# Fitting a minibinder to a TfoX N-terminal domain protein

A phenylalanine sits on a loop of the target, just past the end of a strand, with binder side chains from several helices gathered around it. The target is a TfoX N-terminal domain-containing protein from Acidobacteriota, and its partner is a helical minibinder of 85 residues. Nothing here was measured: structures and outcomes alike are computed predictions.

Target sequence: MKQKRSSPPKLPATSEQMKAWSAALAGEAGGWPQIKTRGFFGFTALYRNDRIFALLPRTRGMETANSLAFKLESAAASVRRRLEKDARIGSTQMQNARWFTFELSSDGDLHDALGWLSMAYEAAGKTTKSS

Starting binder: SEKEEFRKLLKSFREKFDLPRYFLVTIESSLNEDSTDEEIEKYVEDNADADEEEKKEIVKELKKIFKFLRKNRLDFEEEIEKELQ

This is the structural model for those sequences.
């Protein structure tokens, strides 16, 4: 017999502030070449040439209420050092080494969040070998 | 084991849609092993801004996951926690 009990959701509901930040980030990224955005299961998903590179909170955050996710494949050593030094970057590296989270706490974090999204966008446009 | 086979099914899902492991938690917070095919269809209809072909593909893959859970009496929350390790 299976016991049914509610438990706290692991992906918290996103905040109204994070919804505004996600809209601002999506608005900025929307001008980038070959961009597609759409709603995807609690997130706004960003694609370049049909390759997803980011999930922005729409109704749910990634790990925290104010965290977005972005994808960096084959990051250079300097980029990996930046990921390791940025306390706003979550520990998703341990899960698959391609997806990371960034947590915003203030308007001042938007510029850096956009910078990470830009790097993810650039990575999504590069040709990578299957291995 | 059926649990190892399930983890392969989850990996196949994530690879097909190129999604982070934590994304599986949003599905787990909305659906469970008792979810019916109709509930899965409604969930995708309500939450994916996609054309009908893509929505059907997502529904097809989710149905595989939930049919496997029900057939093998697996606890979805427990298996997702293992996937995140």

That loop residue is the target's Phe41. Each design below makes substitutions in the binder and is compared with the parent sequence, meaning the best one so far.

## The target's Arg38 to Phe41 stretch

The first design has alanine in place of Ser12, isoleucine in place of Val25, aspartate in place of Thr26 and lysine in place of Asp49. The result is a large predicted loss, and the binder cannot be placed reliably. In the parent, Thr26 hydrogen-bonds to the backbone of target Phe41, and Asp49 lies against target Arg38. Lysine might repel that arginine, but no single substitution can be blamed.

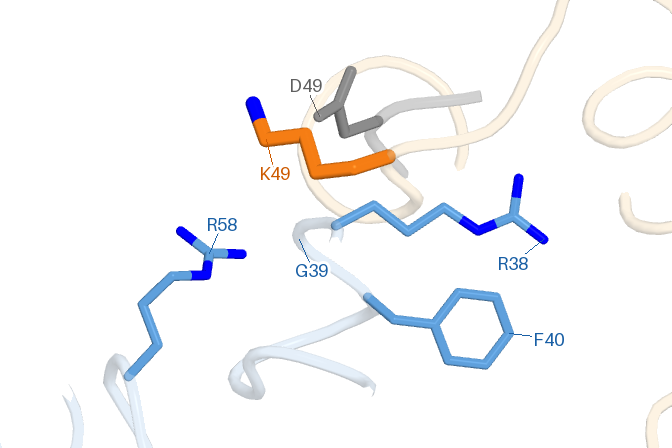
Lysine (orange) in place of Asp49 (gray), overlaid on the parent's pose, with target Arg38, Gly39 and Phe40 in blue. Throughout, dashed lines are the polar contacts of just the one model drawn; the text counts only contacts that most of the models share.

Methionine in place of Ile58, in helix 4, is predicted to impair binding. Both side chains touch target Phe40 and Phe41, but the binder shifts. The branched isoleucine may fit these rings better than a longer, more flexible chain.

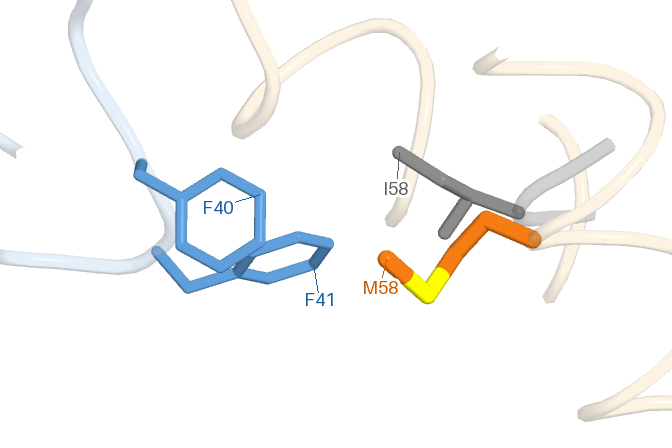
Methionine in place of Ile58, beside target Phe40 and Phe41.

## Helix 2 and the binder's loops

Glutamate in place of Ser29, in helix 2, brings a predicted gain. Serine hardly reaches target Arg60, whereas glutamate forms a salt bridge with it and hydrogen-bonds to the backbone of target Leu11. Added reach and negative charge probably both help, and Glu29 is carried forward.

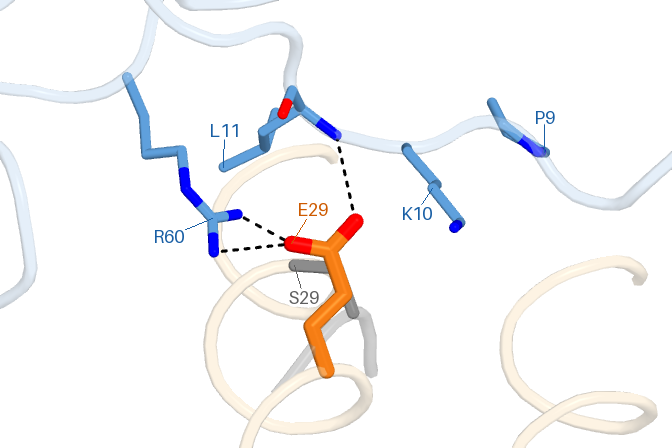
Glutamate in place of Ser29, with target Lys10, Leu11 and Arg60.

Next come phenylalanine in place of Asp18, methionine in place of Phe23, and tyrosine in place of both Val25 and Glu77. The modelled interface deteriorates sharply, leaving no dependable pose. Removing Asp18's salt bridges to target Lys71 and Arg98 is one plausible cause among several.

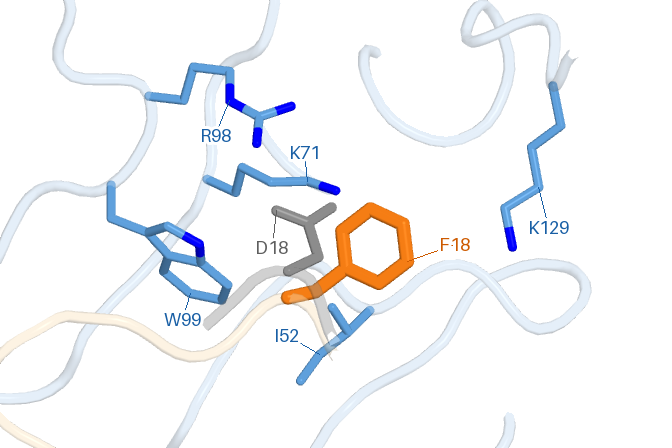
Phenylalanine in place of Asp18, overlaid on the parent's pose near target Ile52, Lys71 and Arg98.

Another design combines phenylalanine in place of Asp18, tyrosine in place of Leu19, leucine in place of Tyr22 and arginine in place of Val44. It is computed to be strongly unfavorable, with no convincing complex. Besides lacking the aspartate, it cannot make Tyr22's hydrogen bond to target Glu63, though the effects are inseparable.

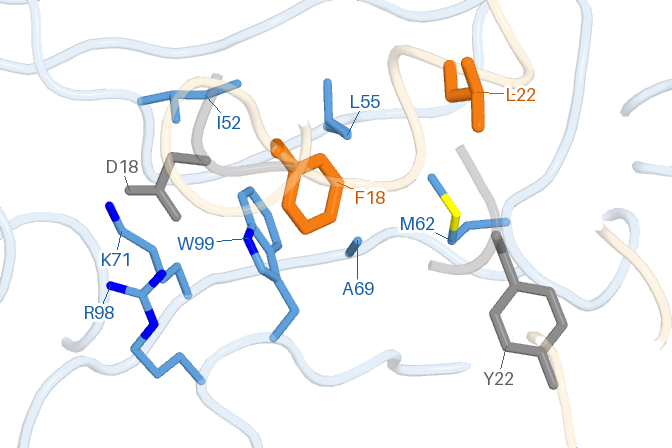
Phenylalanine in place of Asp18 and leucine in place of Tyr22, overlaid on the parent's pose near target Met62, Lys71 and Arg98.

Tyrosine in place of Asp49 gives a predicted loss. This loop position keeps its backbone hydrogen bond to target Gly39 but no longer rests against target Arg38, which may prefer a small acidic neighbor.

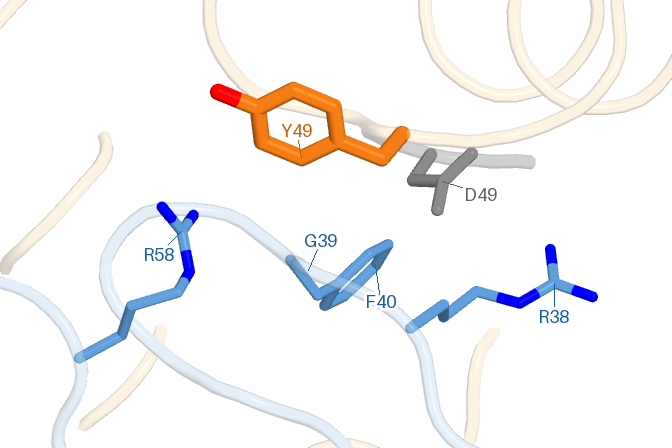
Tyrosine in place of Asp49, beside target Arg38 and Gly39.

Arginine in place of Glu29 is predicted to impair binding severely, and the binder's placement becomes uncertain. Reversing the charge probably turns attraction to target Arg60 into repulsion.

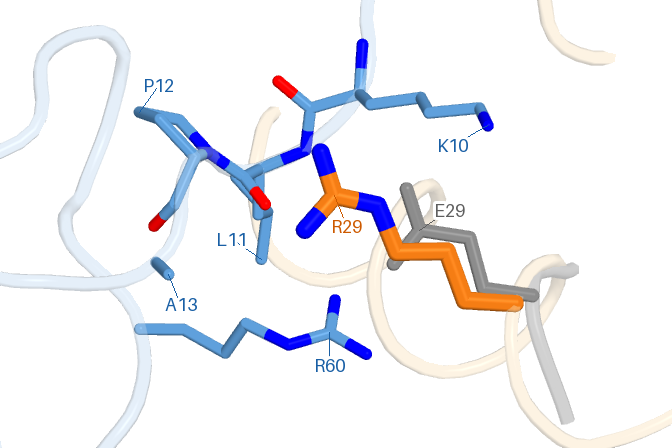
Arginine in place of Glu29, overlaid on the parent's pose near target Lys10, Leu11 and Arg60.

With valine in place of both Phe23 and Thr26, and leucine in place of both Val25 and Glu81, the modelled interface deteriorates. Phe23 meets target Phe40, Phe41 and Phe43, while Val23 here reaches only Phe41. Val26 gains contact with target Phe43 and Arg60, so the net loss could conceal a useful substitution.

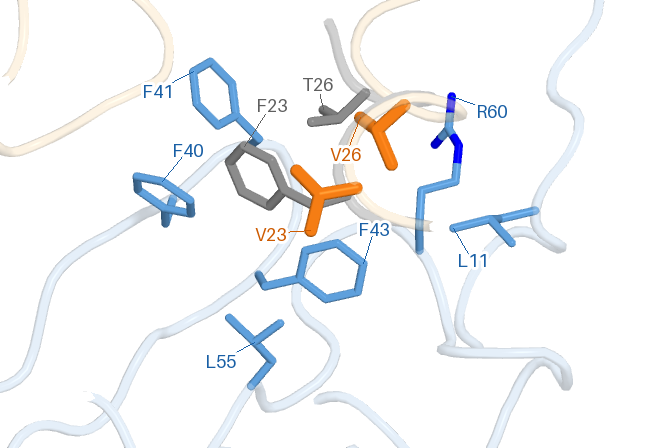
Valine in place of Phe23 and Thr26, with target Phe40, Phe41, Phe43 and Arg60.

## The phenylalanine patch and its surroundings

The next design has leucine in place of Arg14, valine in place of both Phe23 and Ala50, and phenylalanine in place of Leu84. It is computed to be favorable and becomes the parent sequence. Ala50 only grazes target Arg38, but Val50 settles against target Phe40. Val23 touches target Phe40 and Phe41, while Leu14 and Phe84 just brush target Met94. The binder also shifts, pairing its Arg21 with target Glu63 and bringing its Tyr22 onto target Phe43. Since Val23 appears in both a loss and a gain, its own contribution is unclear.

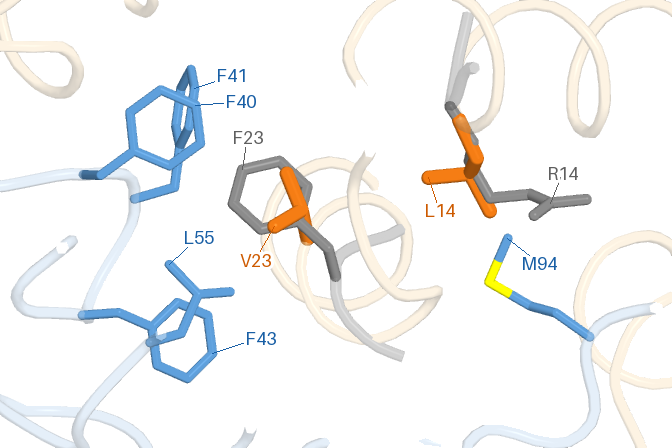
Valine in place of Phe23 and leucine in place of Arg14, with target Phe40, Phe41 and Met94.

Histidine in place of Tyr22, leucine in place of Val23, and tyrosine in place of both Thr26 and Asn47 together produce a large predicted loss. His22 lacks the tyrosine's contacts with target Phe43, Thr92 and Thr101, and the binder's Arg21 loses its salt bridge. The bulky Tyr26 touches more of the target than threonine does, a reminder that wider contact need not mean better fit.

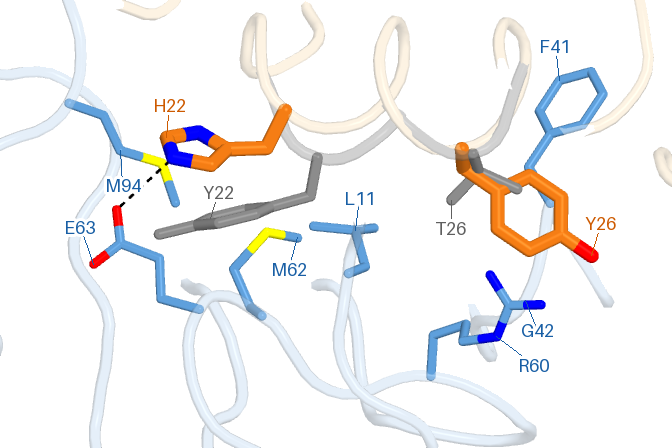
Histidine in place of Tyr22 and tyrosine in place of Thr26, with target Leu11, Phe41, Arg60 and Glu63.

A design with methionine in place of Leu19, serine in place of Val25, arginine in place of Glu77 and leucine in place of Phe84 is computed to be highly unfavorable. Ser25 largely gives up valine's contact with target Leu11. The binder moves, and its Asp18 parts from target Lys71. Arg77's new contacts along target Arg5 to Pro8 apparently do not compensate.

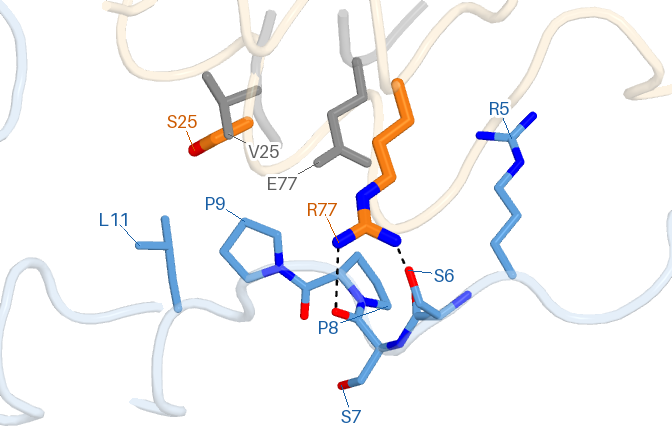
Arginine in place of Glu77 and serine in place of Val25, with the parent overlaid on the new pose near target Arg5, Ser7, Pro8 and Leu11.

Glutamate in place of Leu19, in the loop before helix 2, causes a large predicted loss, with no trustworthy pose. Leucine rests on target Phe40, and burying a carboxylate against that ring is probably costly.

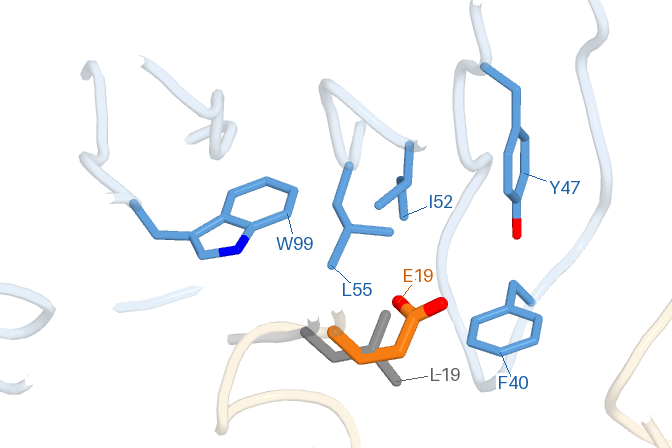
Glutamate in place of Leu19, with target Phe40, Ile52, Leu55 and Trp99.

Valine in place of Thr26, now on its own, is predicted to improve binding. Threonine contacts target Phe41; valine also reaches target Phe43 and Arg60, and the binder's Ile27 joins in against Phe41. Exchanging a hydroxyl for a methyl preserves the branched shape and likely suits the aromatic surface better. Val26 enters the parent sequence.

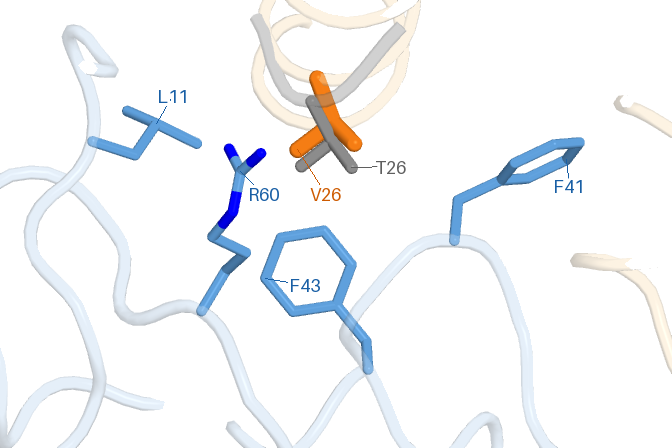
Valine in place of Thr26, with target Phe41, Phe43 and Arg60.

With lysine in place of Leu19, the modelled interface deteriorates. Lysine still touches target Phe40 and adds target Ile52, but the neighboring Asp18 loses its salt bridge to target Arg98. Lysine's hydrocarbon stem may partly mimic leucine, yet neither charge tried here is favored.

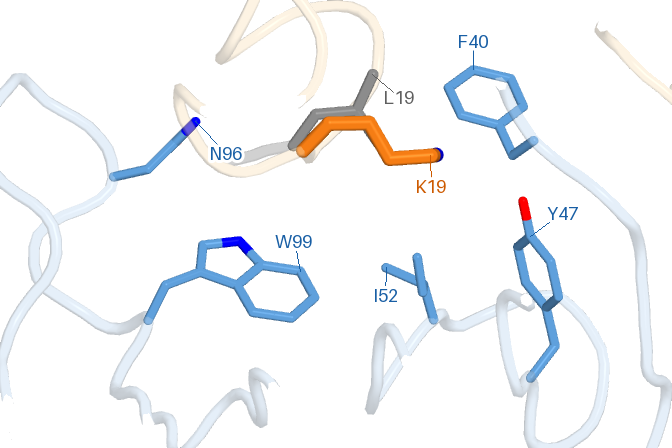
Lysine in place of Leu19, with target Phe40, Ile52 and Trp99.

## The rim of the interface and beyond

Lysine in place of Arg70, in helix 4, leaves predicted binding essentially unchanged. Neither residue makes lasting contact with the target, and the parent keeps its arginine.

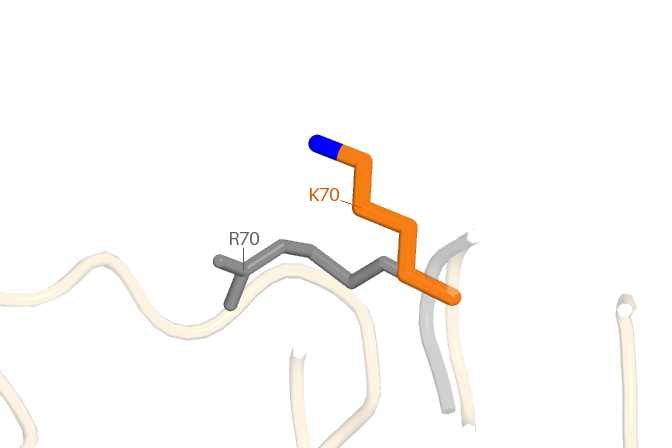
Lysine in place of Arg70, with no target residue close enough to draw.

Glutamine in place of Arg21, phenylalanine in place of Val23, arginine in place of Glu29 and glutamate in place of Phe84 add up to a predicted loss. The binder shifts, and the salt bridges to target Glu63 and Arg60 disappear. Arg29 touches target Leu11 but lacks glutamate's hydrogen bonds to the target backbone. This agrees with the earlier charge reversal, although the other substitutions may contribute.

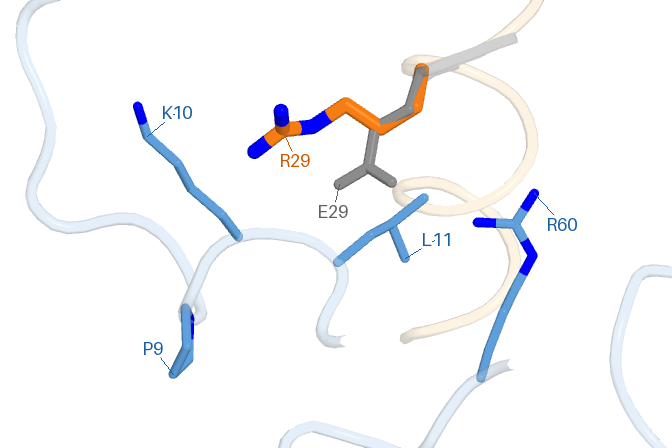
Arginine in place of Glu29, with target Pro9, Lys10, Leu11 and Arg60.

## The whole interface

The best design is the one made by the lone substitution of valine in place of Thr26. It carries Leu14, Val23, Val26, Glu29, Val50 and Phe84, and shows a large predicted gain over the start, with a confidently modelled interface.

Final binder: SEKEEFRKLLKSFLEKFDLPRYVLVVIEESLNEDSTDEEIEKYVEDNADVDEEEKKEIVKELKKIFKFLRKNRLDFEEEIEKEFQ

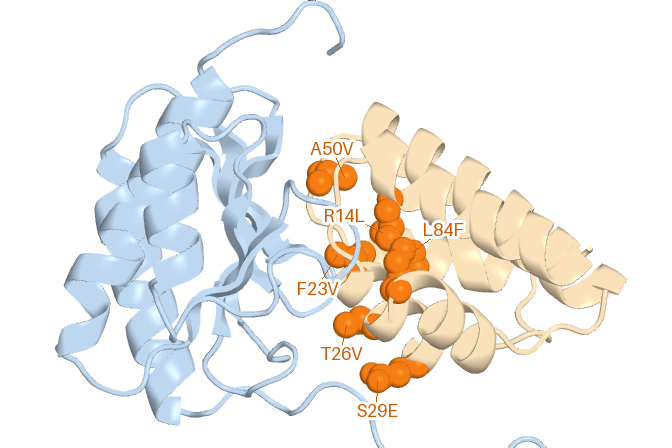
The final complex, with the target pale blue, the binder pale orange and the side chains that differ from the start as orange spheres.

The predictions favor a nonpolar cover over target Phe40, Phe41 and Phe43, supplied by the binder's Leu19, Tyr22, Val23, Val26, Val50 and Ile58. Single substitutions support Leu19, Val26 and Ile58, while the others were changed only in groups. Alongside, the binder's Asn47 and Asp49 pair backbone to backbone with target Phe41 and Gly39, respectively.

Around this core, the predictions favor complementary charges, most clearly Glu29 facing target Arg60. The contacts also argue for keeping Asp18 near target Lys71 and Arg98, and Arg21 near target Glu63. On the binder, the predictions disfavor a charge at position 19, arginine at 29, tyrosine at 49 and methionine at 58.